# Fitting a minibinder around a loop phenylalanine

A phenylalanine in a loop of the target, a bacterial glyoxalase/bleomycin resistance protein/dioxygenase, meets side chains from all three helices of a 65-residue minibinder.

Target sequence: MVTKLSHVCIYVLDQDSAKEFYVDKLGFKVNTDAEYGEGFRWLTVTPPEQPDLEISLMAIKPGMALDEEAAAAMRTLVQKGHFGVGAMESPDIRKTYEELKAKGVKFRSEPEEQFYGIEAVLQDDSGNWFSLCQRAEVTVA

Starting binder: SLRELFEREMKEVLPLLENKEKMKKLMEDFLKKVDFDDPRSAGAILFGRSFMNDVKREAKRRGIR

This is the structural model for those sequences.
């Protein structure tokens, strides 16, 4: 029985810049930041409300995880803004939007009301896109 | 198509919702604006489907069909 998704990767262009984005701008917490041999940096962060979820911020470069061709393809997709990564939530997206804009976070649009909630799309420092949503309450008549 | 699936589910879900007039407008606006072929729409598709499923689940829990 599989019970958890405990670790995921987000591929990034520069781990120092990504750390600033996810920690200082988004408010995630550093879980691990350690260097190992051959220039490998183990950098993980966790969302404040999901302490059991480790997100590895993985450098896009050839190595154990990516060969040269795979690394080049992934870098192209990320830099062109064609790589979708996932979805995030905020309890007060209009406030979160203003805070993140003040920190220089790029948004595709301002928050807009949808039938499922209030949503905006943001971009990390590498070009990865995320939906950010304040989910609507489900109210059945 | 994904558009057709959304349209069908929206027709099923809308009568179950409390604020039908507002929700109908929001659903119509979504269908006008969404680009189902843009990968940056994945979150909208995910949250939209999740919301509609949650409505159906809540209606079933309360015995409303």
């Amino acid at each position: 029985m599989v019970t958890k998704l405990s670790h995921v990767c987000i591929y990034v262009l520069d781990q120092d810049s990504a750390k600033e984005f996810y920690v200082d701008k988004l408010g995630f917490k550093v879980n691990t930041d350690a260097e190992y041999g051959e220039g490998f940096r183990w950098l993980t962060v966790t969302p404040p409300e999901q302490p059991d979820l480790e997100i590895s911020l993985m450098a896009i470069k050839p190595g154990m995880a990516l060969d040269e061709e795979a690394a080049a393809a992934m870098r192209t997709l990320v830099q062109k803004g064609h790589f979708g990564v996932g979805a995030m939530e905020s309890p007060d997206i209009r406030k979160t939007y203003e805070e993140l804009k003040a920190k220089g976070v790029k948004f595709r649009s301002e928050p807009e009301e949808q039938f499922y909630g209030i949503e905006a799309v943001l971009q990390d420092d590498s070009g990865n896109w995320f939906s950010l949503c304040q989910r609507a309450e489900v109210t059945v008549a | 198509s994904l558009r057709e699936l959304f349209e069908r589910e929206m027709k099923e879900v809308l009568p179950l919702l409390e604020n039908k007039e507002k929700m109908k407008k929001l659903m119509e606006d979504f269908l006008k604006k969404v680009d189902f072929d843009d990968p940056r729409s994945a979150g909208a598709i995910l949250f939209g489907r999740s919301f509609m499923n949650d409505v159906k689940r809540e209606a079933k829990r309360r015995g409303i069909r």

That residue is the target's Phe115, and its neighbours include Tyr116 and Glu119. Every structure and outcome here is a model's prediction, untested by experiment. Each trial is compared with the parent, the best design so far. Target residues discussed are numbered above 80, and lower numbers belong to the binder.

## Trial 1

What happens with E18K in a loop, plus A44S and F47L in helix 3?

Prediction: The variant ranks higher and becomes the parent. Where Ala44 offered only its backbone to the target's Glu119, Ser44 hydrogen-bonds to that carboxylate, and its backbone bonds to Ser131. Leu47 keeps the phenylalanine's contacts with Ala87, Tyr116 and Cys133 but leaves Glu89 and Arg135. Lys18 retains the backbone bond to Thr139 while releasing Ala141. The new hydroxyl plausibly helps, though its share cannot be separated.

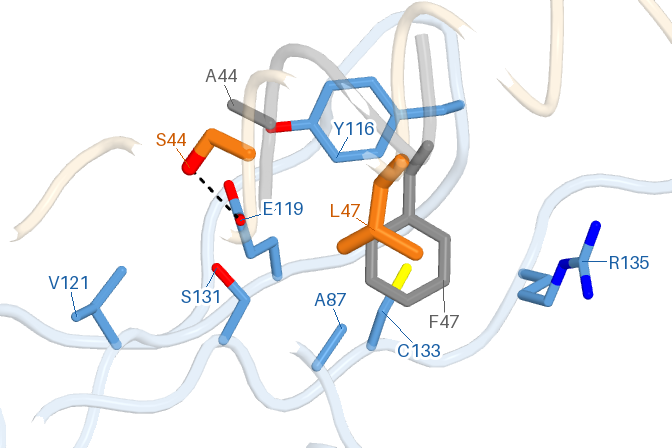
F47L and A44S near Tyr116, Glu119, Ser131 and Cys133, with old side chains gray, new ones orange and target residues blue. Throughout, dashed lines are the polar contacts of just the one model drawn; only those that persist from model to model count as bonds in the text.

## Trial 2

How do S44A and G48A, both in helix 3, affect the design?

Prediction: It ranks lower. Ala48 packs against the target's Phe115 and Tyr116, which glycine only grazed. Ala44 keeps the backbone bond to Ser131 but loses the bond to Glu119, perhaps a greater loss than the added packing repays.

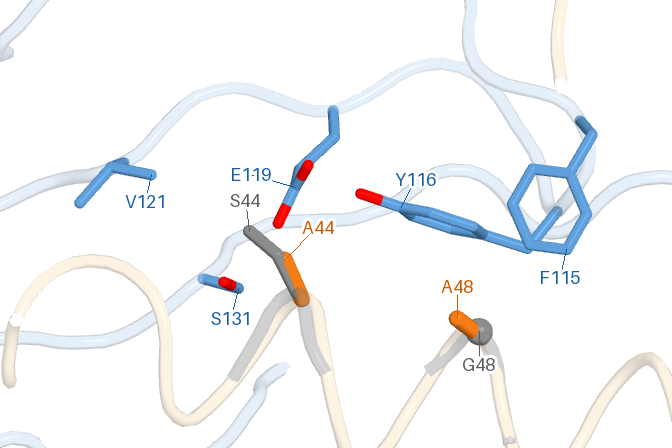
S44A and G48A with the target's Phe115, Tyr116, Glu119 and Ser131.

## Trial 3

What follows from F30L in helix 2 and D54K in helix 3?

Prediction: The pair is predicted to weaken binding greatly. Leu30 still touches the target's Phe115 and Tyr116, but without an aromatic ring. Lys54 gains contact with Val138 while replacing a salt bridge to Arg135 with a nearby like charge, so repulsion is a likely contributor.

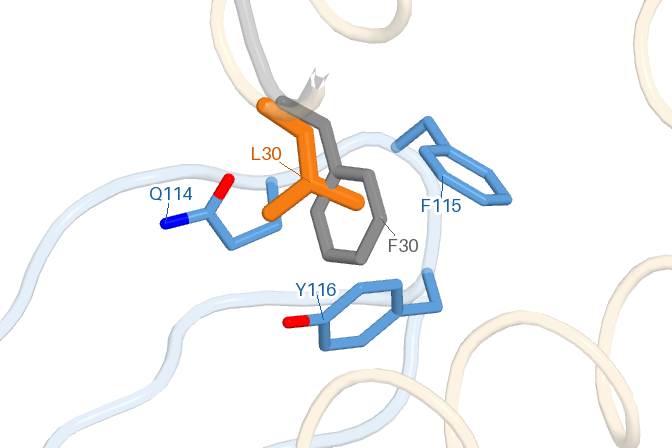
F30L beside the target's Gln114, Phe115 and Tyr116.

## Trial 4

How does the binder fare with S44V and V55T in helix 3, and I64D in the tail?

Prediction: It ranks far lower. Valine has no hydroxyl to offer the target's Glu119, and the backbone bond to Ser131 also disappears. Polar Thr55 loosens the contact with Val138, and charged Asp64 leaves Val140. Each substitution appears to mismatch its partner's polarity.

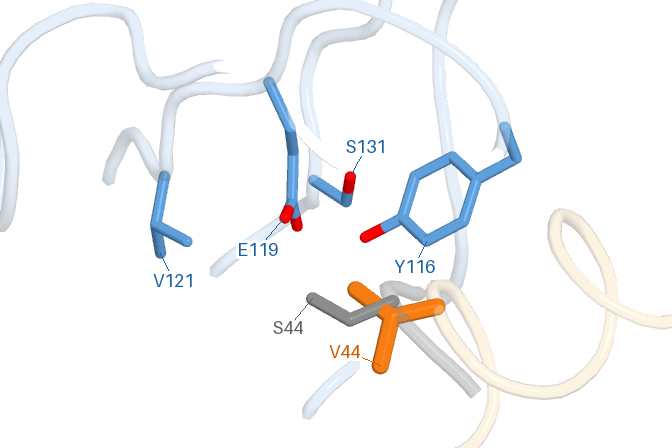
S44V near the target's Tyr116, Glu119 and Ser131.

## Trial 5

What comes of F30Y in helix 2, with R40N and L46R in helix 3?

Prediction: The result is inferior by the score. Tyr30 preserves packing against the target's Phe115 and Tyr116. Asn40 removes a positive charge near Arg108 but hardly reaches Trp129, and Arg46 loses a faint touch on Gly86. The unchanged Ser44 also loses its Glu119 bond, suggesting that helix 3 sits differently.

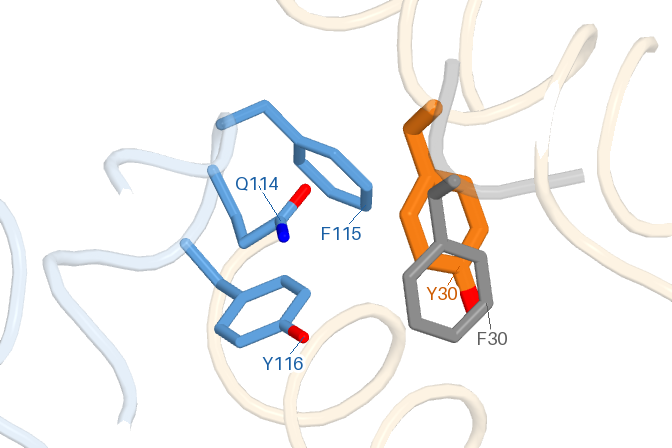
F30Y beside the target's Phe115 and Tyr116.

## Trial 6

What is the effect of K22R in helix 2 and R40A in helix 3?

Prediction: This pair is predicted to be helpful, and the new parent carries it alongside the substitutions from trial 1. Arg22 maintains the lysine's salt bridge to the target's Glu113. Arg40 lay close to the similarly charged Arg108, whereas Ala40 packs against both Arg108 and Trp129. Relieving repulsion while keeping contact is a reasonable explanation.

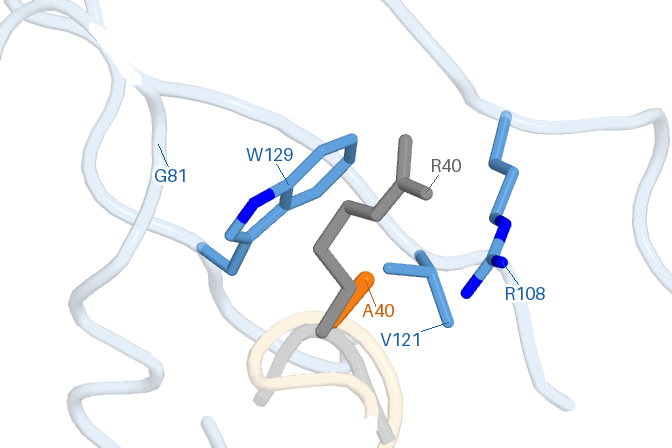
R40A near the target's Arg108 and Trp129.

## Trial 7

How does combining L16I in helix 1, K20L in helix 2 and S44V in helix 3 turn out?

Prediction: The combination ranks much lower. Ile16 keeps the backbone bond to the target's Ala141 and adds packing on Val140, while Leu20 loses a marginal contact with Ala141. Val44 forfeits the bonds to Glu119 and Ser131. Nearby, Asp38 loses its salt bridge to Arg108 and Pro39 leaves His82 and Phe83, so the start of helix 3 seems to loosen.

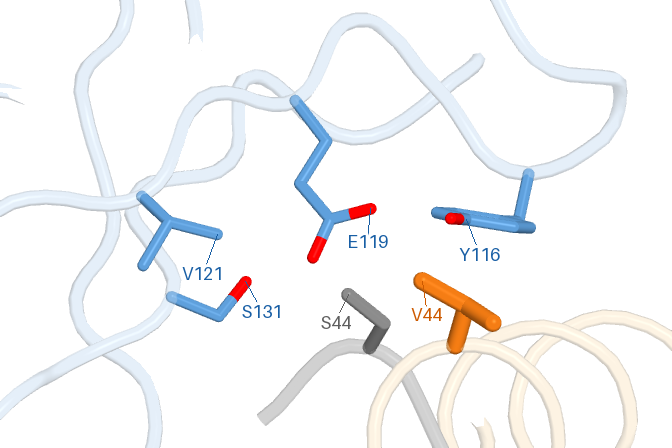
S44V with the target's Glu119, Val121 and Ser131.

## Trial 8

What do M10F in helix 1 and F51Y in helix 3 do?

Prediction: They are predicted to be harmless, with no clear gain, and the parent stays. Phe10 packs against the target's Phe115 as methionine did. Tyr51 retains contacts with Phe115, Tyr116 and Val138, although Met52 slips off Phe115. These positions appear to accept alternative bulky side chains.

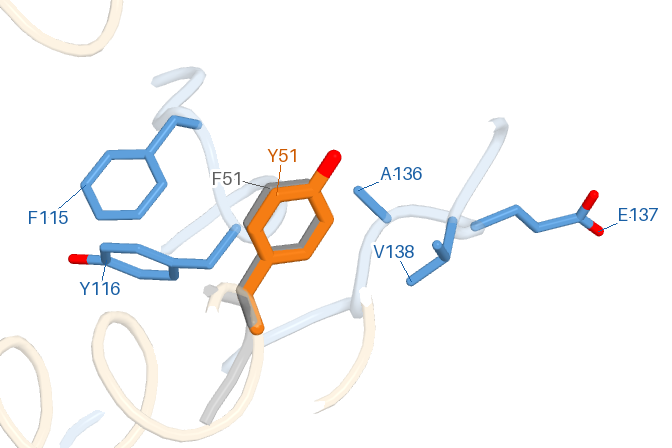
F51Y among the target's Phe115, Tyr116 and Val138.

## Trial 9

Where do L17A in a loop and G48M in helix 3 leave the design?

Prediction: It ranks lower. Position 17 touches the target's tail only lightly before and after. Met48 adds packing against Phe115 and Tyr116, and Ser44 gains a bond to Ser131. However, Met23 leaves Phe115, and the hydrogen bonds from Lys18 to Thr139 and Ser50 to Arg135 vanish. Filling the space beside glycine may displace neighbouring contacts.

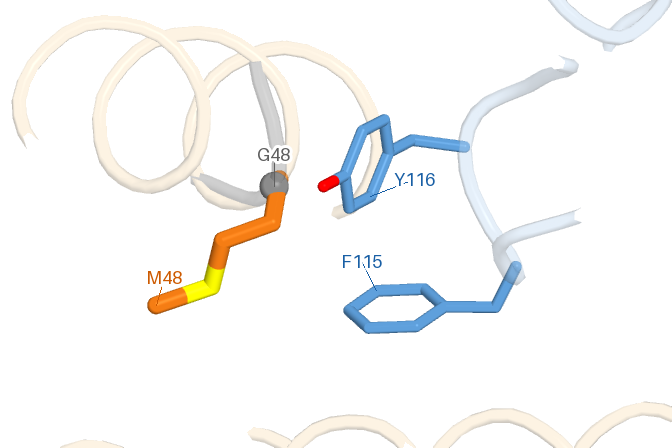
G48M against the target's Phe115 and Tyr116.

## Trial 10

What happens with R22F in helix 2 and A40R in helix 3?

Prediction: Binding is predicted to weaken sharply. Phe22 touches the target's Glu113 but cannot form arginine's salt bridge. Arg40 keeps contact with Trp129 but no longer packs on Arg108, and Asp38 loses its bridge to that arginine. Either lost charge pair could contribute.

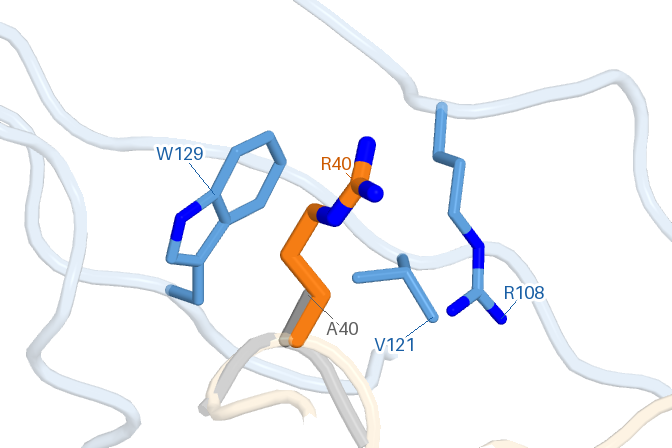
A40R near the target's Arg108 and Trp129.

## Trial 11

How do M23L in helix 2 and S44V in helix 3 compare with the parent?

Prediction: They are far inferior by the score. Leu23 preserves contact with the target's Phe115. Val44 again lacks the bonds to Glu119 and Ser131, while Asp38 and Pro39 lose their partners as in trial 7. The repetition points toward valine, although it never appears alone.

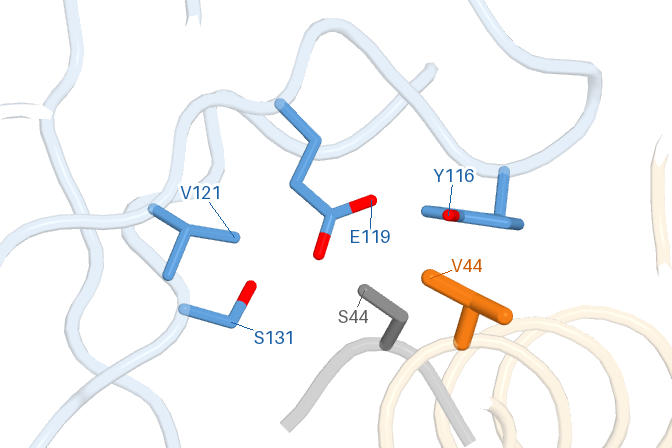
S44V beside the target's Tyr116, Glu119 and Ser131.

## Trial 12

What results from A59L in helix 3 and I64L in the tail?

Prediction: The variant ranks lower. Leu59 merely brushes the target's Val140, as alanine did. Leu64 loses isoleucine's packing on Val140, and Met52 leaves Phe115. Leucine and isoleucine are the same size but branch differently, so shape may matter here.

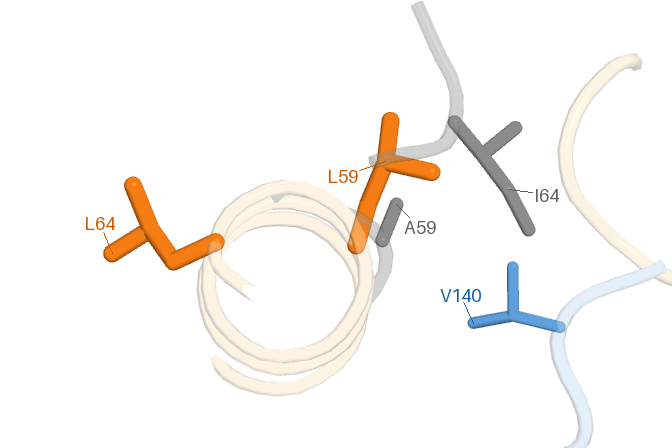
I64L and A59L near the target's Val140, with the old binder laid onto the new pose.

## Trial 13

What about F6T in helix 1, L46M in helix 3 and I64T in the tail?

Prediction: Together they are predicted to be very harmful. Met46 turns a light touch on the target's Gly86 into packing, but Thr6 loses a marginal contact with Phe115 and Thr64 leaves Val140. These modest changes do not readily explain so large a drop.

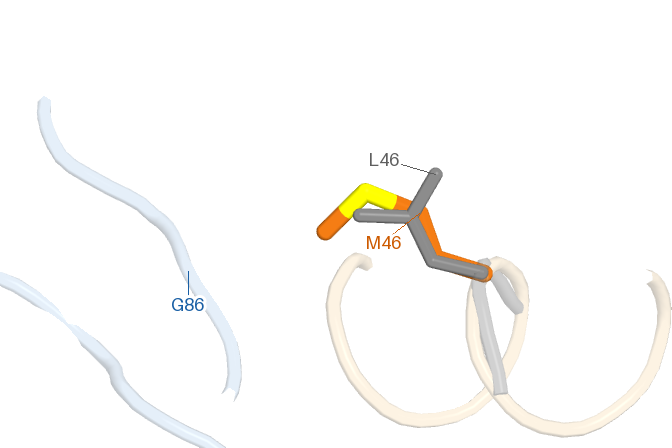
L46M beside the target's Gly86.

## Trial 14

How does the design respond to F30L in helix 2 and E58D in helix 3?

Prediction: It ranks far lower. Leu30 keeps contact with the target's Phe115 but loses Tyr116. The shorter Asp58 touches Val140 but no longer Val138, and Arg62 also leaves Val140. Both substitutions preserve general chemistry, which suggests that reach matters.

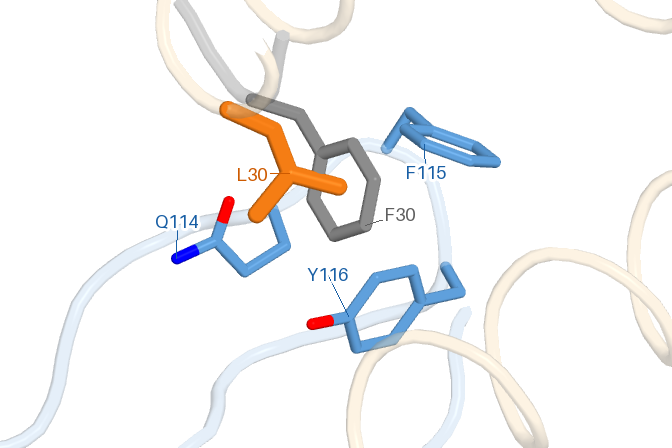
F30L near the target's Phe115 and Tyr116.

## Trial 15

What if M10F in helix 1 and F51Y in helix 3 are joined by K32D in helix 2?

Prediction: The variant ranks about level with the parent, which is retained. Phe10 and Tyr51 preserve their positions' contacts, and Met52 leaves the target's Phe115, all as in trial 8. That comparison suggests K32D is harmless, consistent with neither lysine nor aspartate steadily touching the target.

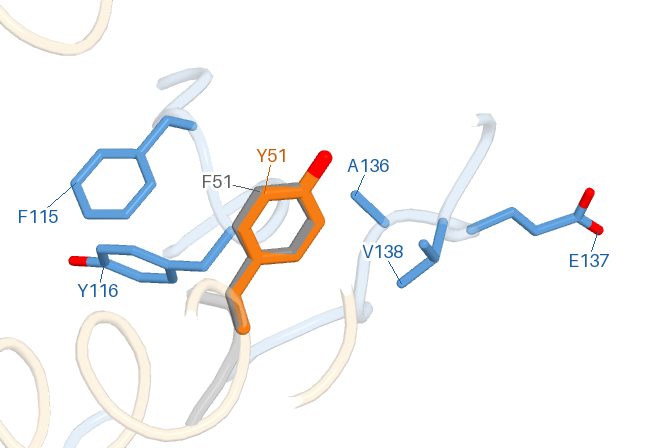
F51Y with the target's Phe115, Tyr116 and Val138.

## Trial 16

What do D38Y in a loop and G48I in helix 3 bring about?

Prediction: The design ranks far lower, and its placement is too uncertain for contacts to be read. Tyrosine lacks the charge with which Asp38 pairs with the target's Arg108. Isoleucine might also crowd Phe115 and Tyr116, which Gly48 only grazes.

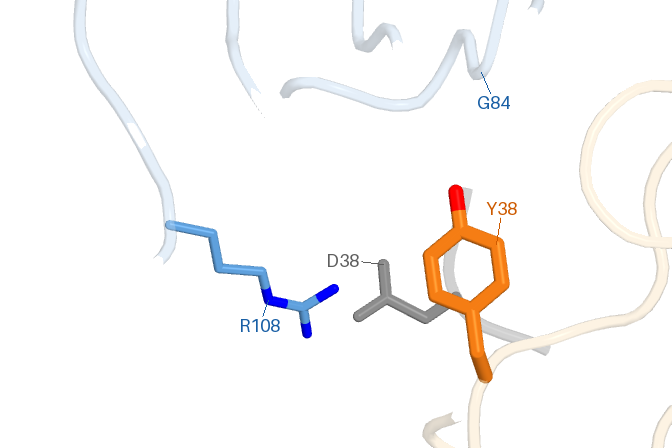
D38Y near the target's Gly84 and Arg108, with the variant laid onto the parent's pose.

## Trial 17

How do A40E and S44A, both in helix 3, fare?

Prediction: They are predicted to weaken binding substantially. Glu40 forms a salt bridge with the target's Arg108 and keeps contact with Trp129, but Asp38 loses its own bridge. Ala44 gives up the bonds to Glu119 and Ser131, and Pro39 leaves His82 and Phe83. The new charge pair seems only to replace an existing one.

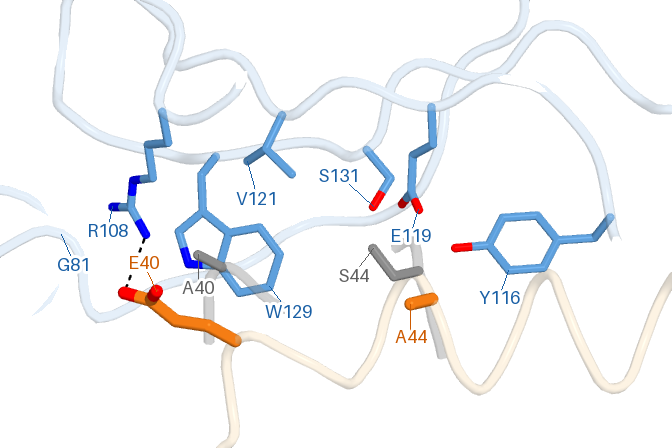
S44A and A40E with the target's Arg108, Glu119, Trp129 and Ser131.

## Trial 18

What happens when K32D in helix 2 accompanies A40E and S44A in helix 3?

Prediction: This variant also ranks far below the parent. Position 32 remains clear of the target, and the losses at Asp38, Pro39 and position 44 recur. Here Glu40 scarcely touches Arg108 or Trp129, casting doubt on the salt bridge in trial 17.

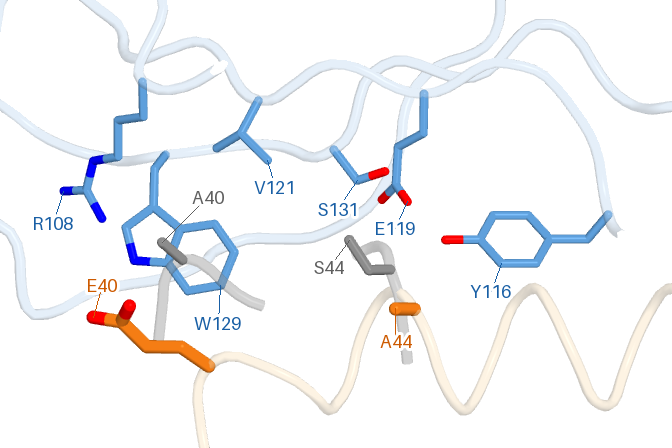
S44A and A40E near the target's Arg108, Tyr116, Glu119 and Trp129.

## What this target wants

The best design comes from trial 6 and carries E18K, K22R, R40A, A44S and F47L. It ranks far above the start, and its interface is predicted with confidence.

Final binder: SLRELFEREMKEVLPLLKNKERMKKLMEDFLKKVDFDDPASAGSILLGRSFMNDVKREAKRRGIR

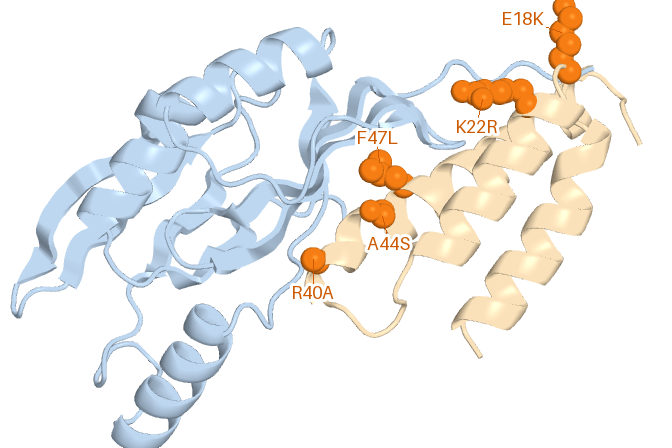
The final complex, with the target pale blue, the binder pale orange and side chains that differ from the start as orange spheres.

The predictions favor a hydrophobic cradle for the target's Phe115, built from the binder's Met10, Met23, Leu26, Met27, Phe30, Phe51 and Met52, with Leu47 against neighbouring Tyr116. Positions 10 and 51 tolerate phenylalanine and tyrosine, respectively. Along the target's tail, Leu16 and Lys18 supply backbone hydrogen bonds, while Val55, Glu58, Arg62 and Ile64 cover Val138 and Val140.

Around this core, the predictions favor serine at 44 for the target's Glu119 and alanine at 40 beside Arg108 and Trp129. They also favor complementary charges, with the binder's Arg22 and Lys33 facing Glu113 and Glu112, and its Asp38 and Asp54 facing Arg108 and Arg135.

Because substitutions come in groups, individual blame remains an inference. Still, the predictions argue against removing the hydroxyl at 44, enlarging Gly48, replacing Phe30 or Ile64, and placing positive charges beside the target's arginines.